User: The target is a DUF5063 domain-containing protein from Sphingomonadaceae.

Target sequence: MSEVHPQWHDIEASINGFLSLLSGTSKDSDGRLAKLAMALDSLVWAYNHSSDVEPDTDDVDNPQSDYDLLAKRASEVFPELGYYCDVDPDESIEQKIGVGDAIDDIADIARDLSEVLWLKQNVSENEAVWMFRFGYESHWGRHLHDLRRYLHVVMN

Starting minibinder: MSEELLELLEEKIEFYRENPDEPSFTLTDEMEEVVDEAVELYENGRKISRKLARAFILVMRGRKRKRR

The predicted pose of the binder on its target:
Amino acid sequence: MSEVHPQWHDIEASINGFLSLLSGTSKDSDGRLAKLAMALDSLVWAYNHSSDVEPDTDDVDNPQSDYDLLAKRASEVFPELGYYCDVDPDESIEQKIGVGDAIDDIADIARDLSEVLWLKQNVSENEAVWMFRFGYESHWGRHLHDLRRYLHVVMN
Amino acid sequence: MSEELLELLEEKIEFYRENPDEPSFTLTDEMEEVVDEAVELYENGRKISRKLARAFILVMRGRKRKRR
Repeated sequence: MSEVHPQWHDIEASINGFLSLLSGTSKDSDGRLAKLAMALDSLVWAYNHSSDVEPDTDDVDNPQSDYDLLAKRASEVFPELGYYCDVDPDESIEQKIGVGDAIDDIADIARDLSEVLWLKQNVSENEAVWMFRFGYESHWGRHLHDLRRYLHVVMN
Repeated sequence: MSEELLELLEEKIEFYRENPDEPSFTLTDEMEEVVDEAVELYENGRKISRKLARAFILVMRGRKRKRR
């Protein structure tokens, strides 16, 4: 079988689809926001079509991801994105309205997903799948959903 | 132990010390187990596995709000 873990193929494609947006491959200014929206939707689809795995963990250090570089790249590719009003749906309805940051969202997602790819290459596919799923549930998924709601408003 | 892991562990311990009655309402059971186990191992001078360390870092990153 050419592919032992079919869910990793879809996960990897969704990660690369998102990360490629930061490499300066966006040459169609009218389509950049649409491509971002599609990349975010693909990541959620990949998560929802994945299943928990039990990783065999090796004790290997991750490389440090460069958040500042990723944020700089994000701001260069998406200069039109900015701050937005944000609330936590699981907090009091009387909560103070917060401020979300679309560039931070992109950078945080990119940092976490880059680390997932590193785990695939240097540890194991199961470790990468586990971290993709756990990261969605604990960190980058919230950034994605906040960003996606803001992006919907910006685009429409 | 990475610098980020150490800083996050000490930050969480300081938070607990300053807020002994604060409940952890925003975490799933799995996330809370990750935090509790990592802090317990650290406080007892025991080794934290790479998997637990990475998971703990992600949970702590997710607790940071983007507010200004």

Where does the binder sit?

Advisor: Mainly its second and third helices meet a helical patch around the target's Trp130, Met131 and Phe134, and an acidic target loop around Asp59. All structures and binding effects here are computed predictions, not laboratory measurements. Each design is compared with the reference, the best so far.

User: Does Arg54Leu/Arg61Asn improve predicted binding?

Advisor: No, it is a regression, with no reliable pose. In the reference, these third-helix arginines form salt bridges with the target: Arg54 with Glu127, and Arg61 with Asp112 and Glu115. Neutral replacements presumably forfeit that attraction.

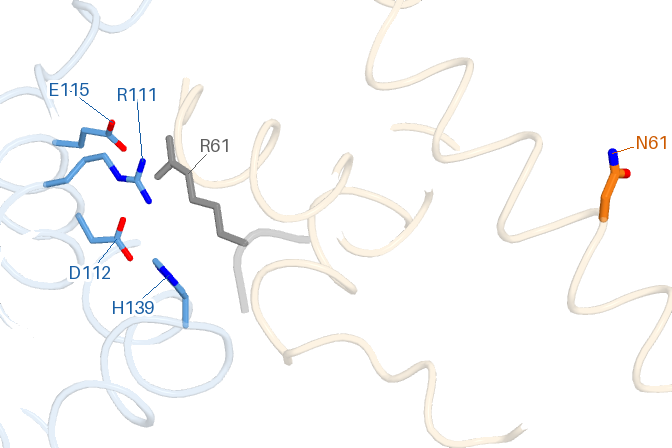
Arg61Asn overlaid on the reference pose near target Arg111, Asp112, Glu115 and His139, with the old side chain gray, the new orange and target residues blue. Dashes in these pictures mark polar contacts in a single prediction; some don't hold up in repeat predictions, and the text doesn't count them.

User: Is Asn19His/Thr26Lys/Arg61Leu predicted to bind more tightly or more loosely?

Advisor: More loosely, and its placement is uncertain. Binder loop residues Asn19 and Thr26 have little or no target contact, so losing Arg61's salt bridges is a plausible cause, though it is not isolated.

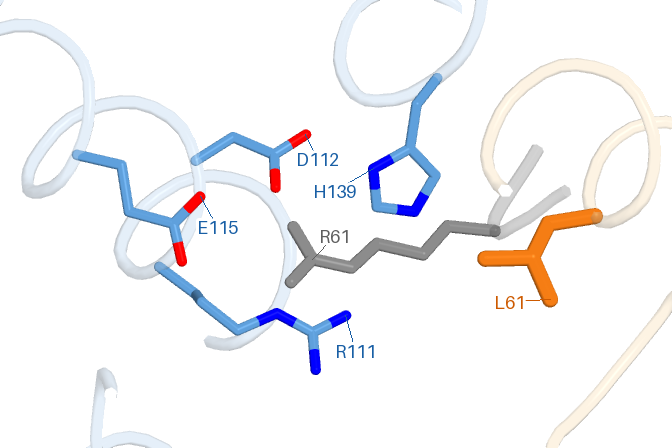
Arg61Leu overlaid on the reference pose near target Asp112 and Glu115.

User: True or false: Glu30Lys/Lys51Arg is predicted to outperform the reference.

Advisor: True, by a wide margin, and it becomes the reference. On the binder's second helix, Glu30 sits near the like-charged target Glu137. Lys30 instead forms salt bridges with Glu137 and target Asp52, while still touching Phe134. Binder Arg51 keeps the lysine's contacts with target Pro55 and Trp130 and also reaches Glu127. Both edits appear to suit the acidic surroundings.

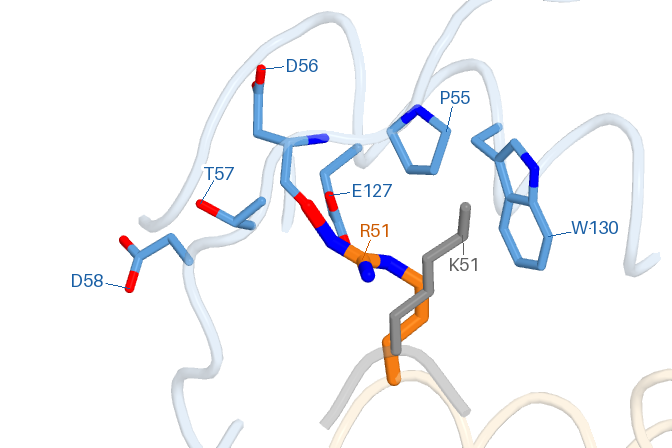
Lys51Arg with target Pro55, Glu127 and Trp130.

User: True or false: Arg51Ala/Arg61Leu is expected to favor binding.

Advisor: False; it strongly disfavors it. Alanine is too short to keep Arg51's contacts with target Pro55 and Trp130, and cannot pair with Glu127. Leu61 still touches target His139 but gives up the salt bridge to Asp112.

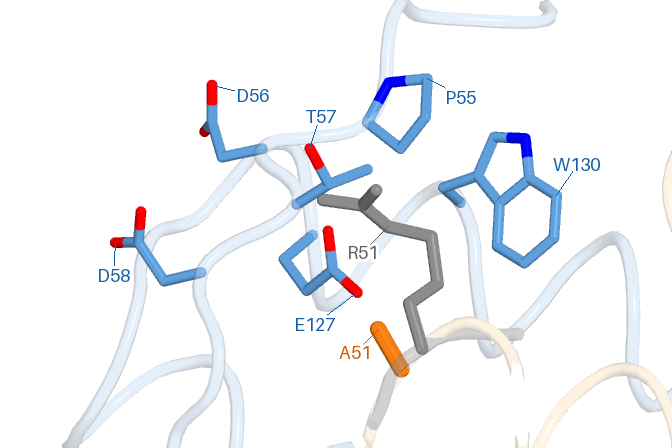
Arg51Ala with target Pro55, Glu127 and Trp130.

User: Is Arg50Lys/Arg51Val/Gly62Asp a predicted improvement?

Advisor: No, a large regression, without a dependable pose. Binder Arg50 lies along the target's acidic loop and pairs with Asp61, while Gly62's backbone hydrogen-bonds to target Arg142. Lysine keeps the charge at 50, but valine removes it at 51 and aspartate adds bulk at 62. Any of these could contribute.

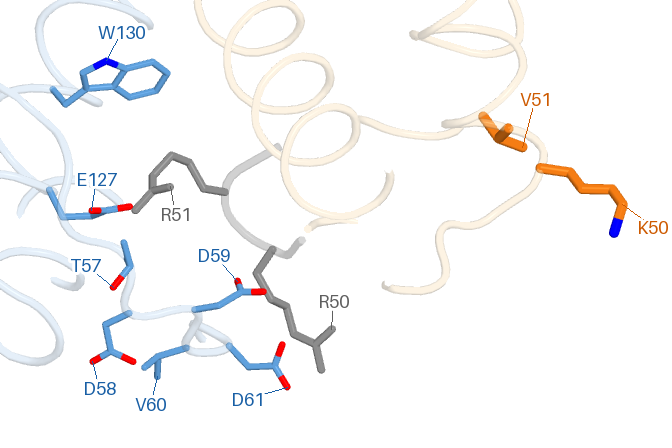
Arg50Lys and Arg51Val overlaid on the reference pose near target Asp59, Asp61 and Glu127.

User: Should Arg50Trp/Arg51Phe bind more tightly or more loosely?

Advisor: Much more loosely, by prediction, and no clear pose emerges. Aromatic rings offer bulk but cannot replace the arginines' salt bridges to target Asp61 and Glu127, so they probably suit this acidic edge poorly.

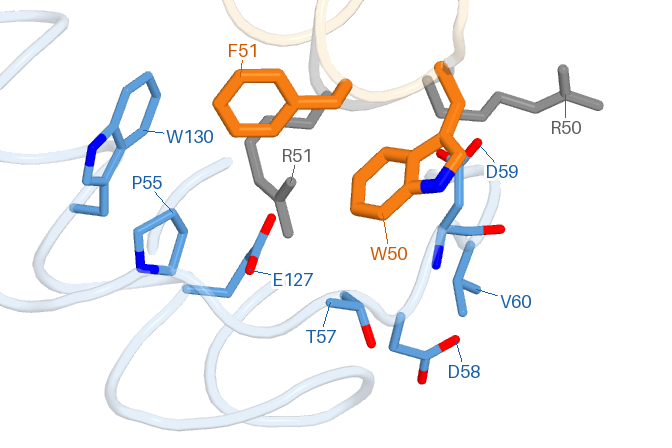
Arg50Trp and Arg51Phe overlaid on the reference pose near target Asp59, Glu127 and Trp130.

User: True or false: Leu58Asn/Val59Ile/Lys66His beats the reference in the predictions.

Advisor: False, it falls far short. On the third helix, Asn58 keeps leucine's contact with target His139 but loses Phe134. Ile59 still touches that ring, and binder position 66 only grazes the target either way. Lost hydrophobic packing at 58 is the likeliest cause, though binder Arg61 also loses its salt bridge to target Asp112.

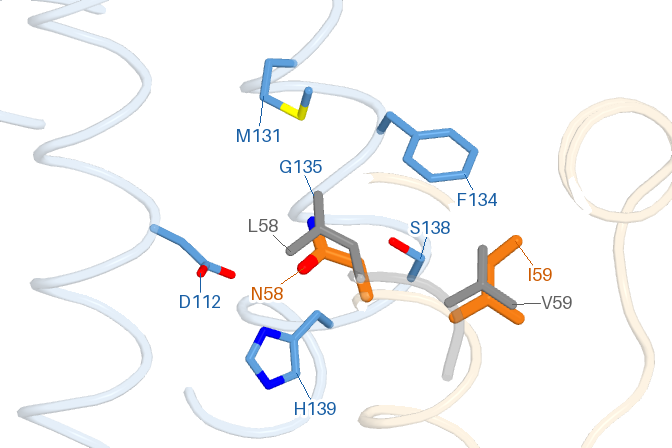
Leu58Asn and Val59Ile with target Phe134 and His139.

User: True or false: Arg65Glu/Arg68Ile favors modelled binding.

Advisor: False; it disfavors it. These binder tail arginines only brush the target, and their replacements make no lasting contact. Elsewhere, binder Arg51 loses target Trp130 and Leu58 loses His139. The tail's own contacts explain little.

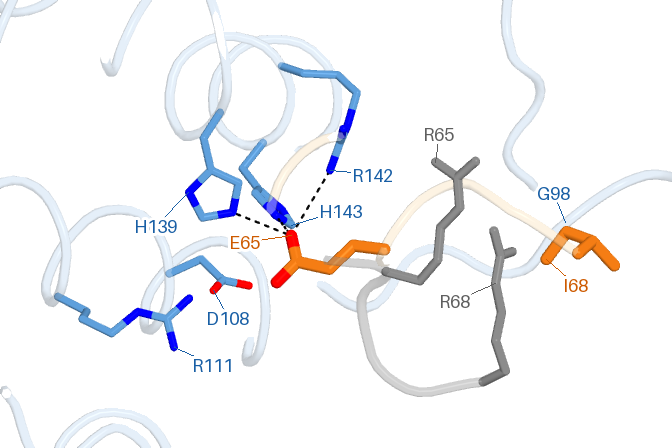
Arg65Glu and Arg68Ile near target Gly98 and Arg142, with the old binder overlaid on the new pose.

User: Does Ser49Tyr/Arg51Met represent a predicted improvement?

Advisor: No, a large regression, with the pose unresolved. Binder Ser49, just before the third helix, skims target Asp59, where tyrosine may be too bulky. Methionine is long like Arg51 but lacks the charge to pair with target Glu127.

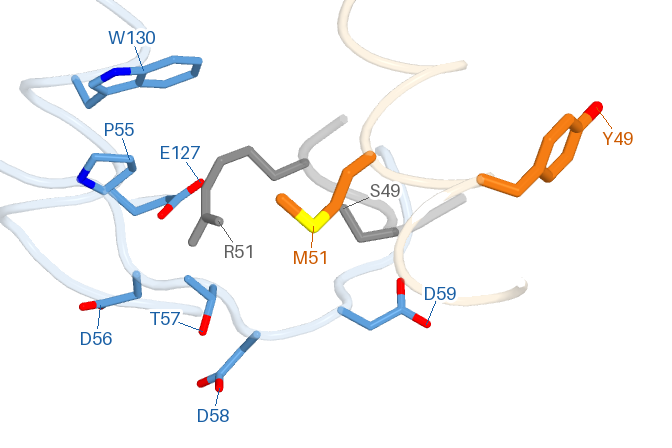
Ser49Tyr and Arg51Met overlaid near target Asp59, Glu127 and Trp130.

User: Is Arg51Lys/Arg54Gln/Arg61Lys modelled as tighter or looser?

Advisor: Far looser, with no trustworthy pose. In the reference, binder Arg54 hydrogen-bonds to the backbone of target Val60 and touches Asn62 and Met131, while Arg51 and Arg61 make salt bridges. The lysines preserve charge, so arginine's reach and hydrogen bonding may matter, or the charge lost at 54 may be responsible.

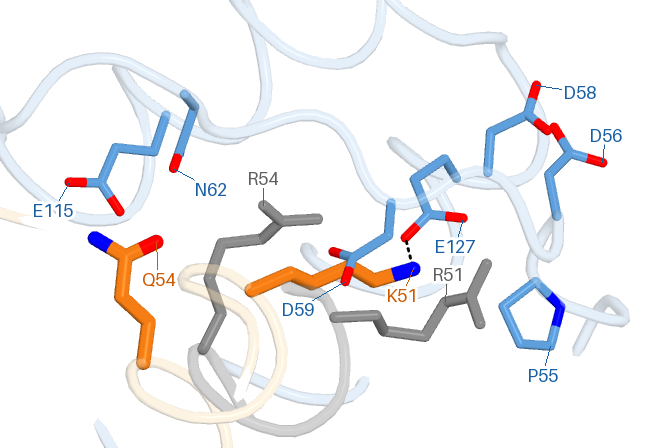
Arg51Lys and Arg54Gln overlaid near target Asn62 and Glu127.

User: True or false: Leu58Asp/Val59His is expected to outperform the reference.

Advisor: False, it does far worse and cannot be placed reliably. Binder Leu58 and Val59 both rest against target Phe134. Charged or polar groups there would probably shed water without adequate compensation.

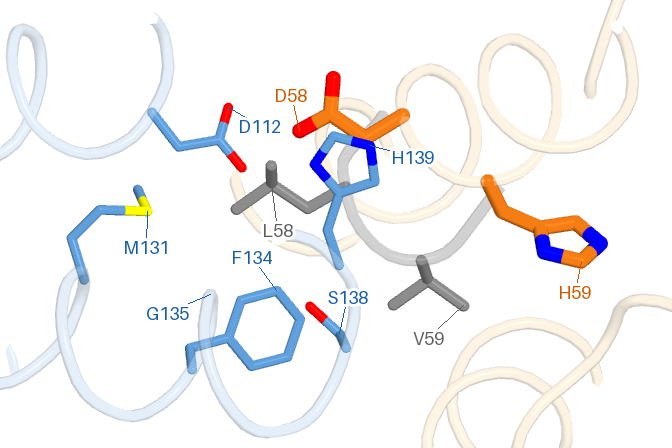
Leu58Asp and Val59His overlaid near target Phe134 and His139.

User: True or false: the predictions favor Thr26Lys/Ala55Leu/Lys64Glu.

Advisor: True, strongly, and this becomes the reference. Binder Ala55, on the third helix, touches target Trp130 and Phe134; leucine keeps those and adds Met131. Lys26 and Glu64 make no lasting target contact, so fuller hydrophobic packing is the likely, though unisolated, explanation. Neighbors adjust too: binder Lys30 gains target Trp130, while Arg51 leaves Trp130 and Pro55 but retains Glu127.

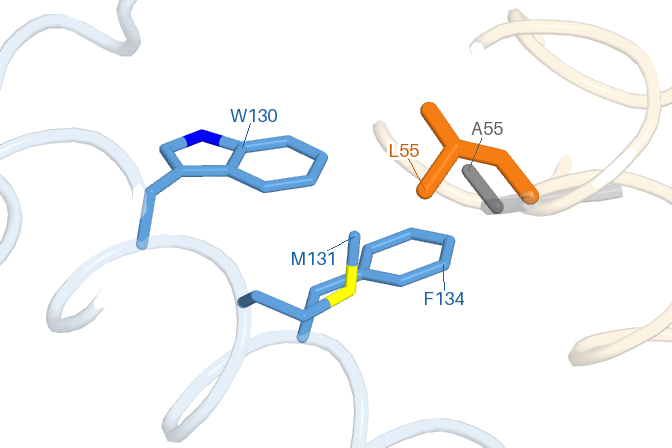
Ala55Leu with target Trp130, Met131 and Phe134.

User: Does Tyr16Phe/Arg50Thr/Arg61Leu improve computed binding?

Advisor: No; it is about equal, so the reference stays. Binder position 16 lies away from the interface. Thr50 loses arginine's salt bridge to target Asp59, but keeps its backbone hydrogen bond there and adds a hydrogen bond to Asp61. Leu61 retains target His139. In this reference, binder Arg61 has no salt bridge and sits near the like-charged target Arg111, which may explain why replacing it is tolerated here.

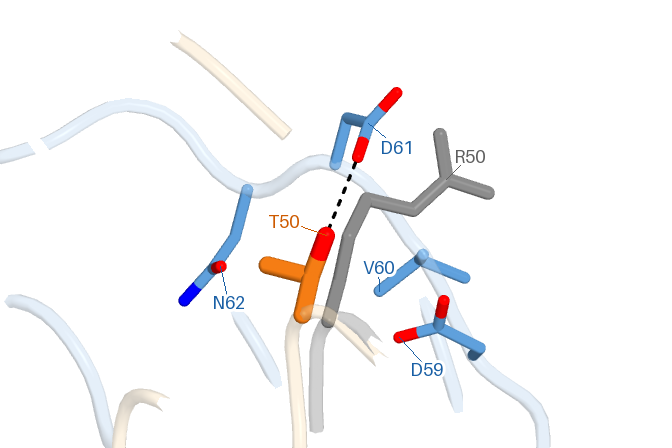
Arg50Thr with target Asp59, Val60 and Asp61.

User: Is Leu8Glu/Arg65Tyr expected to bind more tightly or more loosely?

Advisor: Neither, and the reference is unchanged. Binder Arg65 now forms salt bridges with target Asp86 and Asp146, but lies close to the positive Arg142. Tyrosine instead rests against target Arg142, His143 and Asp146 and hydrogen-bonds to the last, apparently an even trade. Glu8, on the binder's first helix, only grazes target Gln64.

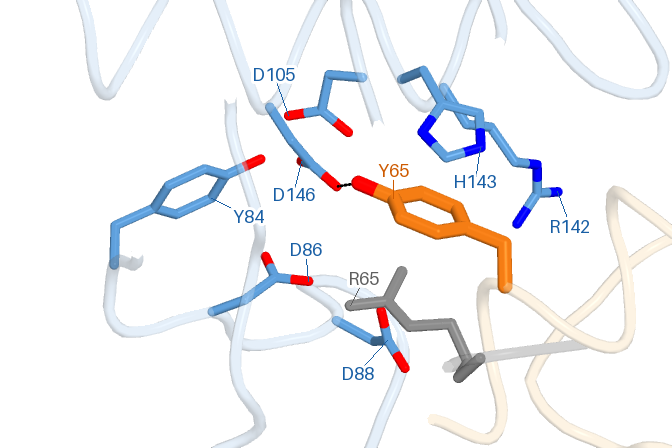
Arg65Tyr with target Asp86, Arg142, His143 and Asp146.

User: True or false: Glu4Lys/Val59Ala should surpass the reference.

Advisor: False, it is predicted to be far worse, with no settled pose. Binder Glu4 scarcely reaches target Gln64, whereas Val59 sits against Phe134. Shrinking it to alanine plausibly leaves a gap beside the ring.

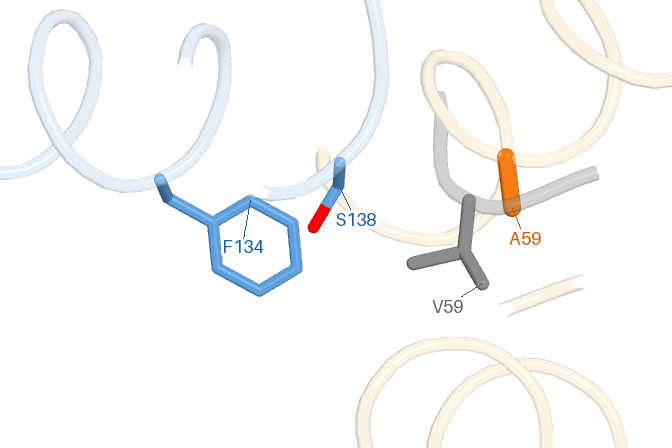
Val59Ala near target Phe134 and Ser138.

User: True or false: Leu8Asn/Arg51Val is predicted to favor binding.

Advisor: False; it strongly disfavors binding, and the pose is uncertain. Binder Arg51 touches target Thr57 and pairs with Glu127, which short, neutral valine cannot do. Leu8 makes no lasting target contact and tolerates glutamate in the Leu8Glu/Arg65Tyr design, so suspicion falls mainly on position 51.

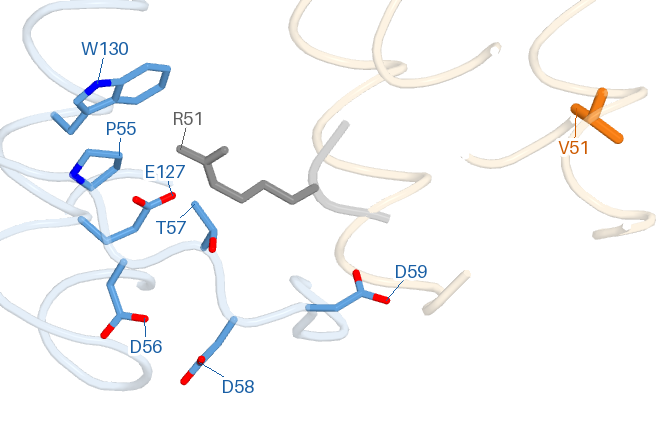
Arg51Val overlaid on the reference pose near target Thr57, Asp59 and Glu127.

User: Which design is best overall?

Advisor: The one carrying Glu30Lys/Lys51Arg and Thr26Lys/Ala55Leu/Lys64Glu. It is predicted to bind far better than the start, with a confidently modelled interface.

Final sequence: MSEELLELLEEKIEFYRENPDEPSFKLTDKMEEVVDEAVELYENGRKISRRLARLFILVMRGRERKRR

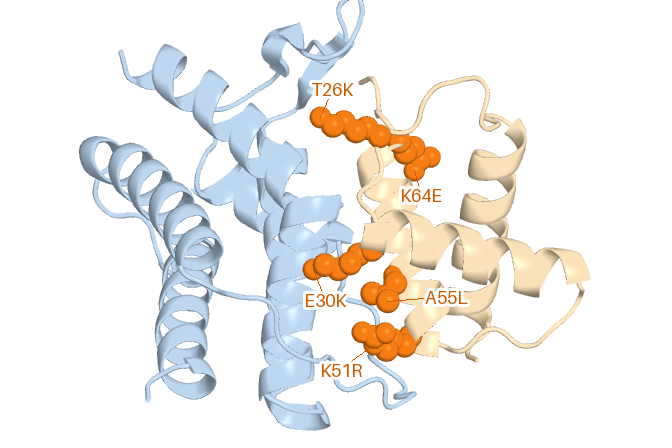
The final complex, with the target pale blue, the binder pale orange and side chains that differ from the start as orange spheres.

User: What does this target want from a binder?

Advisor: The predictions favor a hydrophobic center with positive charges around it. Binder Met31, Val34, Leu55, Leu58 and Val59 cover target Phe134, and Leu55 also reaches Trp130 and Met131. Beside them, Lys30 pairs with target Asp52 and Glu137, Arg51 pairs with Glu127, and Arg54 hydrogen-bonds to the acidic loop's backbone.

Binder positions 50, 61 and 65 look more flexible: in the final background, designs with threonine, leucine or tyrosine there, respectively, hold level. The predictions argue against an acid at 30, polar residues at 58, a smaller side chain at 59, and replacing Arg51 or Arg54. Because every design combines edits, these single-position preferences remain inferences.